Biochemist: This site on a bacterial HEPN domain-containing protein mixes greasy and aromatic side chains with charged ones, across helices and loops. How does a nanobody cover the former without stranding the latter away from water?

The target is MPDKKESLYPTDWIKKAKQDLDRVRRRLEDSDFEDGAFHLQQALEKYLKAYLLSKGWKLKRIHDLEELLDESIKHNPKFERFRKTCQKATGYYLIDRYPFITESPSLKEIQSALREGEKIARFILKEMGI

The starting nanobody is QVQLVESGGGVVQAGGSLRLSCAASGSFSDRYIVAWYRQAPGNVRRLVAAIRLSDSRSNYEDSVRGRFTISRDNAENTVSLQMNSLKPEDTAIYYCNVFLLENGVPTQISSWGQGTQVTVSS

Predicted starting complex, target first:
């Protein structure tokens, strides 16, 4: 069986990122805030990777949004304003990895993070001319 | 942002032990999760162990469970990783990182340091 390979086309990553954002909204409707948080992290990761690929970055398996942000800042310093959002959203990926975390993020927490994430998404689309 | 310094790495034969230490620029808060990661050459950085400082509950990657112990030392203001029964596969640069846990959400509040090299010879 051939190995699955991740796409190198930035627009494929945007399509997948938008699917993750749609899933966040559905999870909020279902009151599954942990899974909503996870998909928000996944969306932002894919948006940032799409941007970086559009700038010639070699695809890497990175989940740390702050690391992806630091790479993006090398191309446009205005990305710095998203640092807090990336730091927080990186944590959403970790909730499932730490079984001793028994609290779930609140609806208010994820709604706020979604609004901030949508700002990152819009900024990236604008930077890519789409 | 919390600055971290890793120490305690070295060269040891298989079956040996090492104790790594993670020191912070300020005091560790009970609201922190401190995690050790490792990165072998050519690989991504992977979680090894984590401790919630409020109650000292911990979690370990399966490959190190029973051999490694993560702990807090309040007197020294450090978090340590005691590594016993070391194997060549444990060879890596080891890093620590800190997350602030609020309302069930861990937020990264530290930068990656230089790490500390652990080399296990057969």
């Amino acid at each position: 069986m051939p190995d699955k390979k991740e796409s190198l086309y930035p627009t494929d990553w945007i399509k997948k990122a938008k699917q993750d954002l749609d899933r966040v909204r559905r999870r909020l409707e279902d009151s599954d805030f942990e899974d909503g948080a996870f998909h928000l992290q996944q969306a932002l990761e894919k948006y940032l990777k799409a941007y970086l690929l559009s700038k010639g970055w070699k695809l890497k398996r990175i989940h740390d949004l702050e690391e992806l942000l630091d790479e993006s800042i090398k191309h446009n310093p205005k990305f710095e304003r998203f640092r807090k959002t990336c730091q927080k959203a990186t944590g959403y990926y970790l909730i499932d990895r730490y079984p001793f975390i028994t609290e779930s993020p609140s609806l208010k927490e994820i709604q706020s993070a979604l609004r901030e994430g949508e700002k990152i998404a819009r900024f990236i689309l604008k930077e890519m001319g789409i | 942002q919390v600055q971290l310094v890793e120490s305690g790495g070295g060269v040891v034969q298989a079956g040996g032990s090492l104790r790594l230490s993670c020191a912070a620029s300020g005091s560790f808060s009970d609201r922190y999760i401190v995690a050790w990661y490792r990165q072998a050459p050519g690989n991504v950085r992977r979680l090894v162990a984590a401790i919630r400082l409020s109650d000292s509950r911990s979690n370990y990657e399966d490959s190190v469970r029973g051999r490694f112990t993560i702990s807090r030392d309040n007197a020294e203001n450090t978090v340590s990783l005691q590594m016993n029964s070391l194997k060549p596969e444990d060879t890596a640069i080891y890093y620590c990182n800190v997350f602030l846990l609020e309302n069930g959400v861990p937020t990264q509040i530290s930068s990656w340091g230089q790490g500390t090299q652990v080399t296990v010879s057969s």

Structural biologist: We can judge each mutant against the template, the best design so far. All structures and effects here are computed predictions for the interface, not measurements. Numbering is sequential along each chain, not by an antibody scheme.

Biochemist: What does R52H/S58I do in CDR2?

Structural biologist: The binder's Arg52 lies against target Phe100 and hydrogen-bonds to its backbone, while Ser58 only grazes it. Predicted binding is weaker, with no reliable pose. Histidine may be too short for that bond, but either change could be responsible.

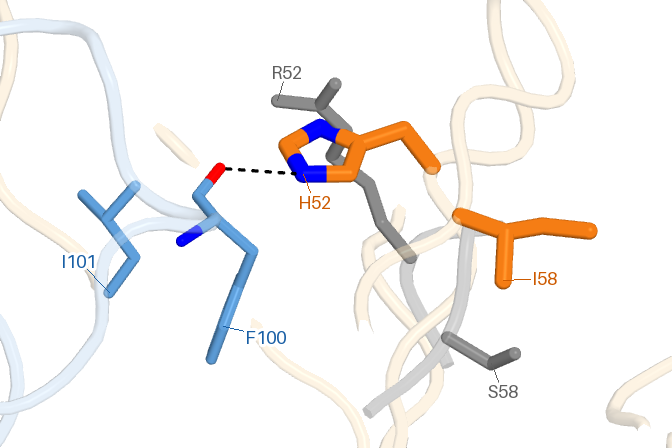
R52H/S58I beside target Phe100 and Ile101, with old side chains gray, new ones orange and target residues blue. The close-ups each come from a single predicted structure, whose polar contacts are dashed; the description keeps to bonds found in a majority of the models.

Biochemist: And S58G/V105Y?

Structural biologist: Besides the peripheral Ser58, this replaces CDR3's Val105, which rests on target Tyr92, Pro105 and Glu109. The modelled interface deteriorates, and the binder's placement is uncertain. Tyrosine might crowd that spot, or glycine loosen CDR2.

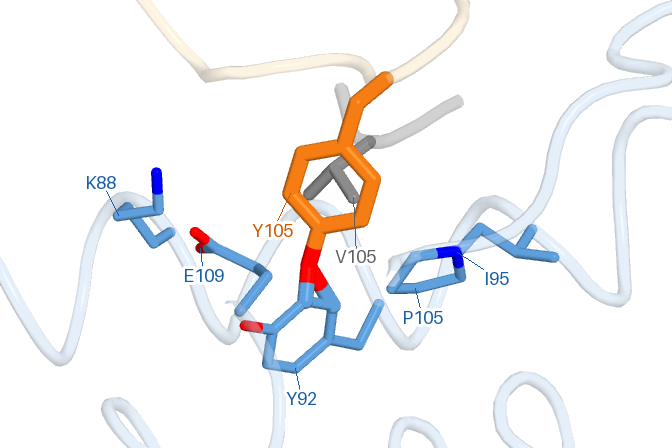
V105Y near target Tyr92, Pro105 and Glu109.

Biochemist: What about P106S?

Structural biologist: Pro106 in CDR3 sits against target Gly91, Ile95 and Ile101. Predicted binding is about the same, so the template stays. Serine makes only glancing contacts and the pose shifts: Arg52 loses its hydrogen bond, while the backbone of framework Val48 gains one to target Tyr98, perhaps compensating.

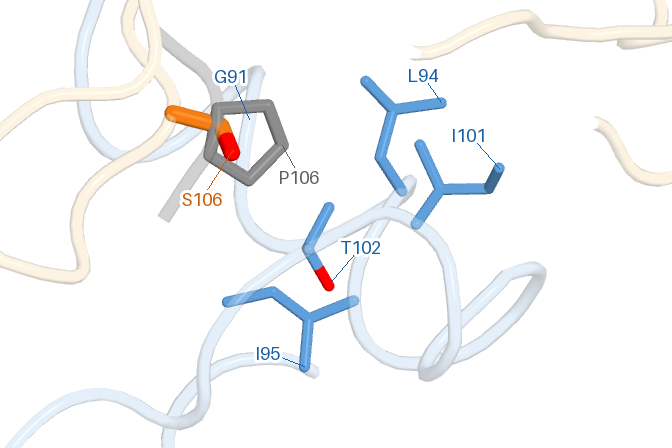
P106S among target Gly91, Ile95 and Ile101.

Biochemist: How does R52I fare?

Structural biologist: It removes the arginine that holds target Phe100, and is predicted to destabilize the complex. No dependable pose emerges. Isoleucine's side chain cannot donate a hydrogen bond, a plausible cause.

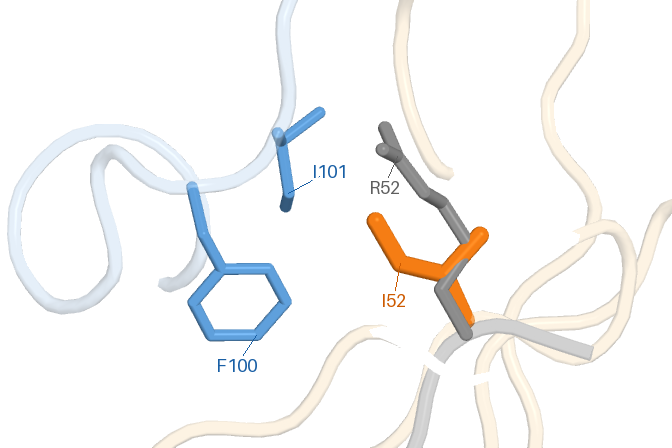
R52I beside target Phe100 and Ile101.

Biochemist: What happens with Q108K?

Structural biologist: CDR3's Gln108 only brushes target Asp64, Glu66, Gln87 and Thr90. The modelled interaction gets much stronger, and this mutant becomes the template. Lys108 forms salt bridges with Asp64 and Glu66, packs against Gln87 and shares a backbone-to-backbone hydrogen bond with it. A positive charge probably satisfies two carboxylates as the neutral amide could not.

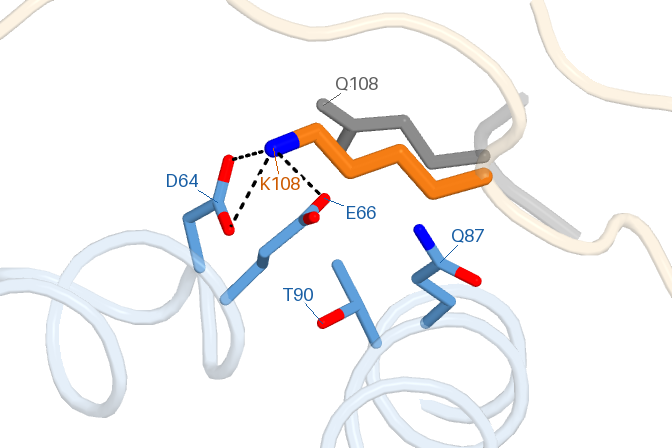
Q108K with target Asp64, Glu66 and Gln87.

Biochemist: And the isomer swap L101I?

Structural biologist: CDR3's Leu101 leans on the target's Ile101. The change is predicted to weaken binding. The new isoleucine loses that contact and merely skims target Glu103, suggesting that branching nearer the backbone gives the wrong shape.

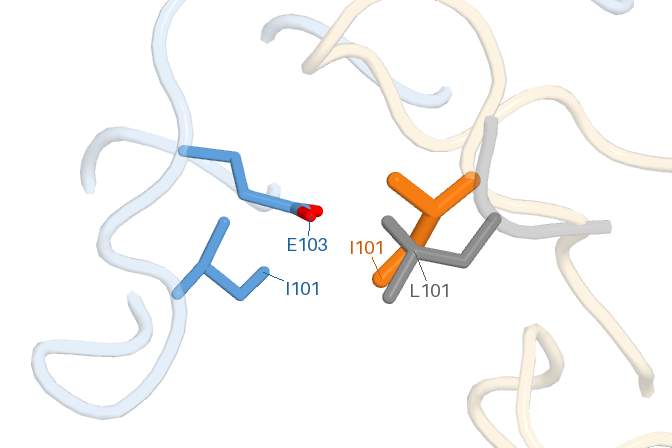
Binder L101I near target Ile101 and Glu103.

Biochemist: What of S58T/G104Y?

Structural biologist: In the template, Ser58 grazes target Phe100, and CDR3's Gly104 grazes target Ile95, Ile101 and Glu103. The modelled interaction gets weaker. Thr58 stays marginal and Tyr104 meets Glu103, but the binder's Leu101 and Asn59 lose target Ile101 and Pro99, respectively. Replacing glycine may reshape the loop, though its effect isn't isolated.

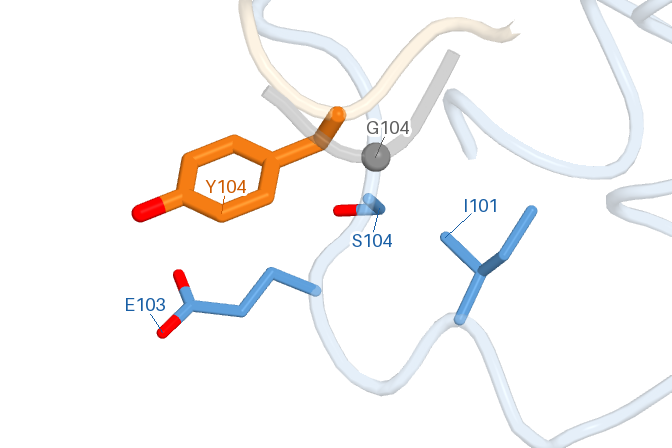
G104Y near target Ile101, Glu103 and Ser104.

Biochemist: What does R57W/P106D give?

Structural biologist: CDR2's Arg57 lies on target Phe100, and Pro106 on target Gly91, Ile95 and Ile101. Predicted binding is far weaker, without a trustworthy pose. A carboxylate among isoleucines could be costly, but so could tryptophan's bulk.

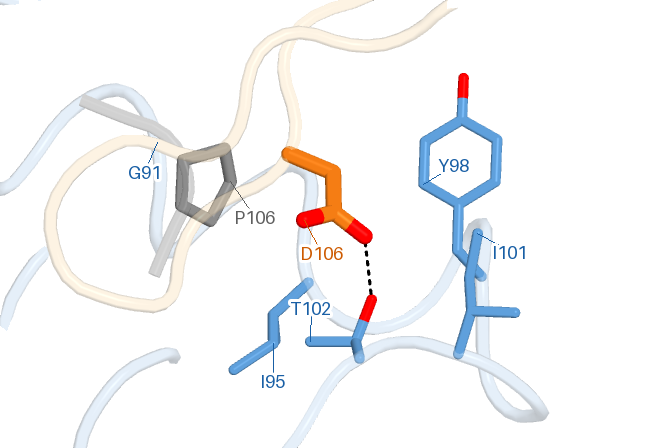
P106D among target Gly91, Ile95 and Ile101.

Biochemist: And I33K, in CDR1?

Structural biologist: Ile33 nestles against target Tyr98, Phe100 and Ile101. The modelled interface deteriorates sharply, and the pose is unresolved. Lysine would probably bury a charge there with no acidic partner.

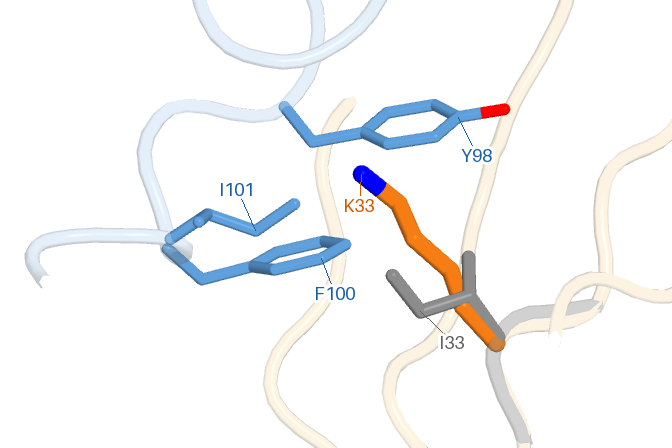
I33K laid onto the template's pose, beside target Tyr98, Phe100 and Ile101.

Biochemist: How about P106L?

Structural biologist: This again replaces the proline touching target Gly91, Ile95 and Ile101, and is predicted to weaken binding. Leucine reaches target Leu94 and Tyr98 but leaves Ile95, and Arg52 gains a salt bridge to target Glu103. The contacts don't explain the decline; since serine was tolerated earlier, size may matter.

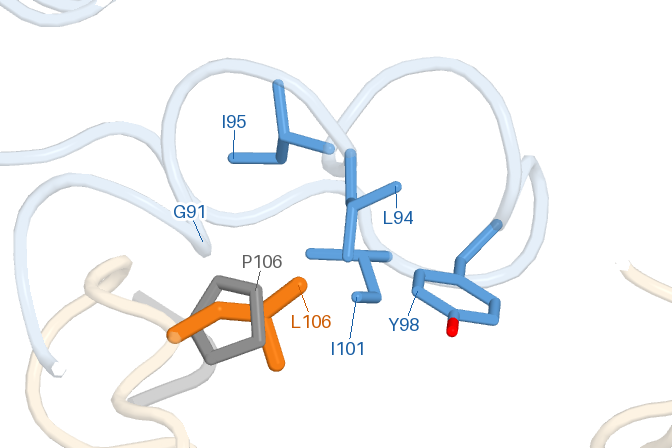
P106L among target Gly91, Leu94, Ile95, Tyr98 and Ile101.

Biochemist: What about I33M/N59G?

Structural biologist: Ile33 touches target Tyr98, Phe100 and Ile101, and CDR2's Asn59 touches target Pro99 and Phe100. The modelled interaction gets weaker. Met33 trades Tyr98 for target Leu94, Gly59 hardly reaches anything, and the binder's Ala50, Leu101 and Pro106 each lose a contact. Thinner packing seems to outweigh a new salt bridge from framework Glu61 to target Arg97.

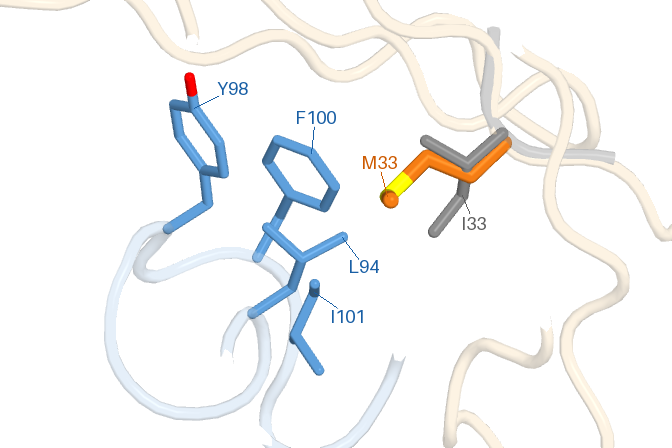
I33M with target Leu94, Tyr98, Phe100 and Ile101.

Biochemist: And R52W?

Structural biologist: Here an indole replaces the arginine bonded to target Phe100's backbone. That is predicted to destabilize the complex severely, leaving no credible pose. Like histidine and isoleucine, tryptophan presumably cannot reproduce arginine's flexible reach and polar tip.

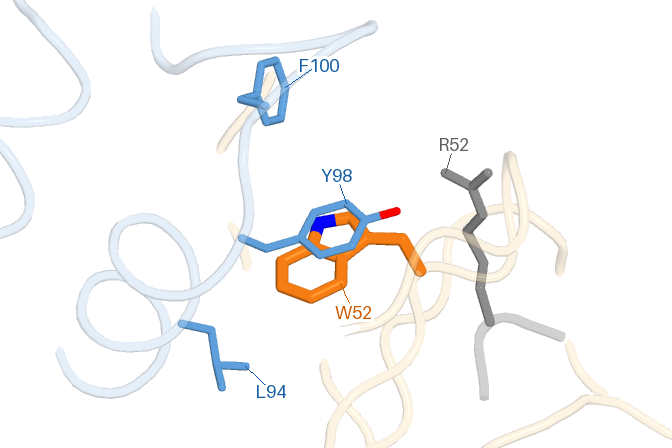
R52W near target Leu94, Tyr98 and Phe100.

Biochemist: What does I33V/K108R do?

Structural biologist: Ile33 covers target Tyr98, Phe100 and Ile101, while Lys108 engages target Asp64, Glu66 and Gln87. Predicted binding is weaker. Arg108 keeps both salt bridges but loses Gln87, Val33 loses Ile101, and framework Trp112 loses its hydrogen bond to Asp64. Fit appears to matter beyond charge, though neither change can be blamed alone.

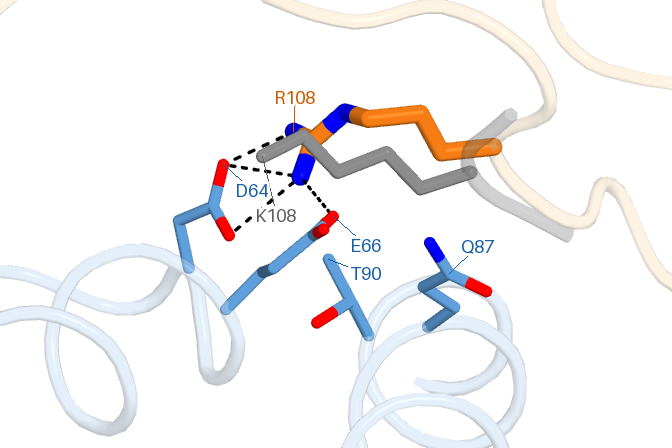
K108R with target Asp64, Glu66 and Gln87.

Biochemist: And P106F?

Structural biologist: An aromatic ring replaces the proline against target Gly91, Ile95 and Ile101. The modelled interface deteriorates. Phe106 gains a backbone hydrogen bond with Gly91 and reaches target Leu94 and Tyr98, but leaves Ile95, and the binder's Val105 loses target Tyr92. As with leucine, bulk may unsettle the loop.

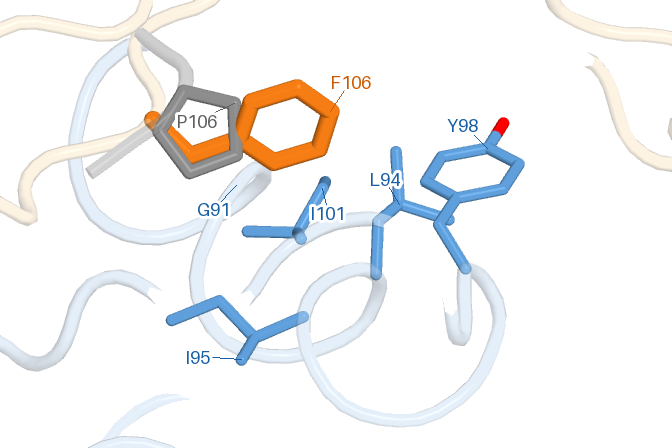
P106F among target Gly91, Leu94, Ile95, Tyr98 and Ile101.

Biochemist: What happens with A35Q/N59F?

Structural biologist: CDR1's Ala35 scarcely reaches target Tyr98, and Asn59 lies on target Pro99 and Phe100. The pair is predicted to strengthen binding greatly, and joins Lys108 in the template. Gln35 hydrogen-bonds to Tyr98, while Phe59 packs against Tyr98 and Pro99. Framework Leu47 and Glu61 engage target Arg97, although Ala50 and Pro106 each give up a contact. Serving both tyrosine's polar and aromatic character probably helps, but the credit cannot be divided.

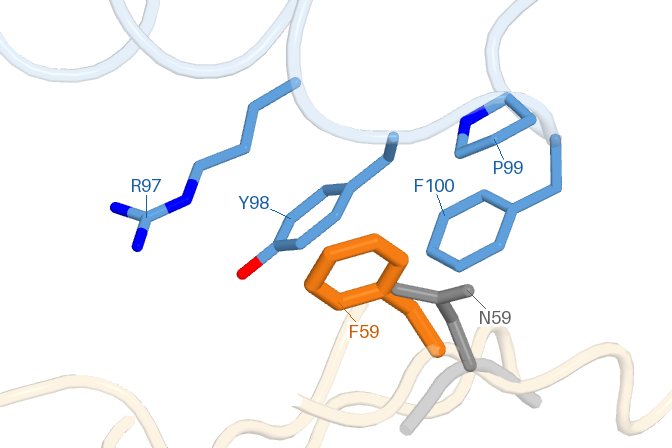
N59F with target Arg97, Tyr98, Pro99 and Phe100.

Biochemist: How does F99Y fare?

Structural biologist: CDR3's Phe99 rests on target Thr90, Gly91 and Leu94. The modelled interaction is essentially unchanged, so the template keeps phenylalanine. Tyrosine makes the same contacts, suggesting that the ring does the work. Elsewhere, small packing gains accompany loss of the salt bridge to target Arg97.

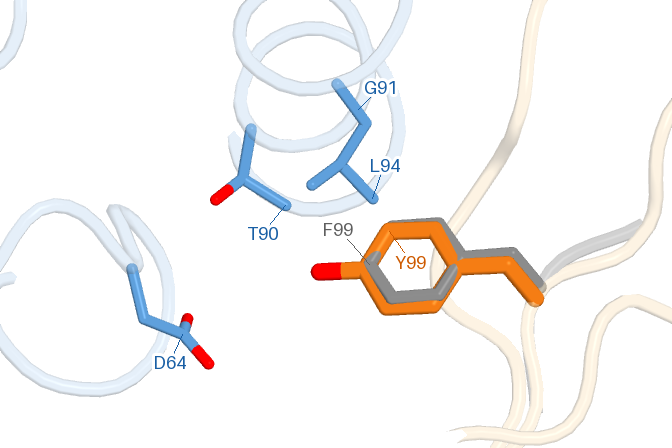
F99Y against target Thr90, Gly91 and Leu94.

Biochemist: And F99H?

Structural biologist: This replaces the same ring on target Thr90, Gly91 and Leu94, and predicted binding is weaker. Histidine retains only Leu94, and Lys108 loses its salt bridge to target Asp64. A smaller, more polar ring probably covers this helix less well.

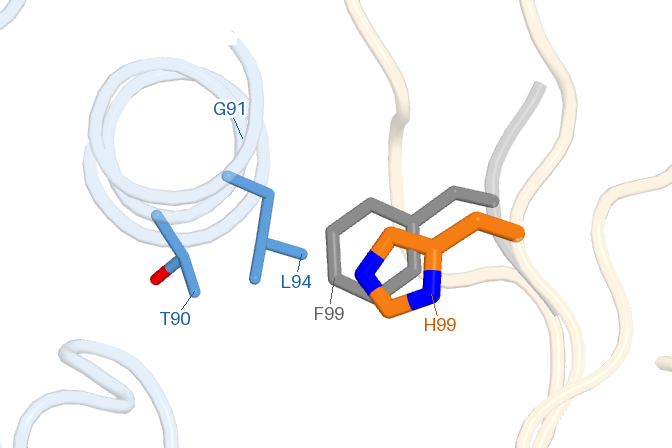
F99H against target Thr90, Gly91 and Leu94.

Biochemist: Which design comes out best?

Structural biologist: The one carrying A35Q/N59F/Q108K. Its predicted binding is far stronger than the start's, and its modelled interface is moderately confident.

Its sequence is QVQLVESGGGVVQAGGSLRLSCAASGSFSDRYIVQWYRQAPGNVRRLVAAIRLSDSRSFYEDSVRGRFTISRDNAENTVSLQMNSLKPEDTAIYYCNVFLLENGVPTKISSWGQGTQVTVSS

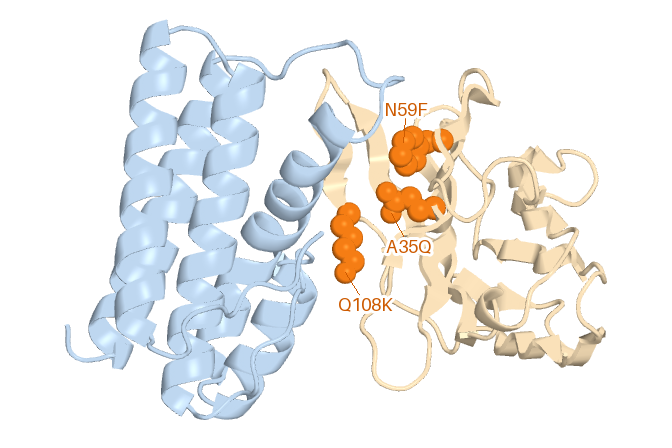
The whole final complex, with the target pale blue, the binder pale orange and the side chains changed from the start as orange spheres.

Biochemist: So what does this target want from a binder?

Structural biologist: The predictions favor lysine at binder position 108, facing target Asp64 and Glu66. Around the target loop from Tyr98 to Ile101, they favor Gln35 and Phe59 together, supplying a hydrogen bond and an aromatic face, with Ile33 and Leu101 for hydrophobic packing and Arg52 for Phe100's backbone. Against the target helix bearing Gly91, they favor phenylalanine or tyrosine at binder position 99 and a compact residue at 106.

On the binder, they argue against lysine at 33, replacing Arg52, isoleucine at 101, histidine at 99 and bulky hydrophobic residues at 106, even when new contacts appear.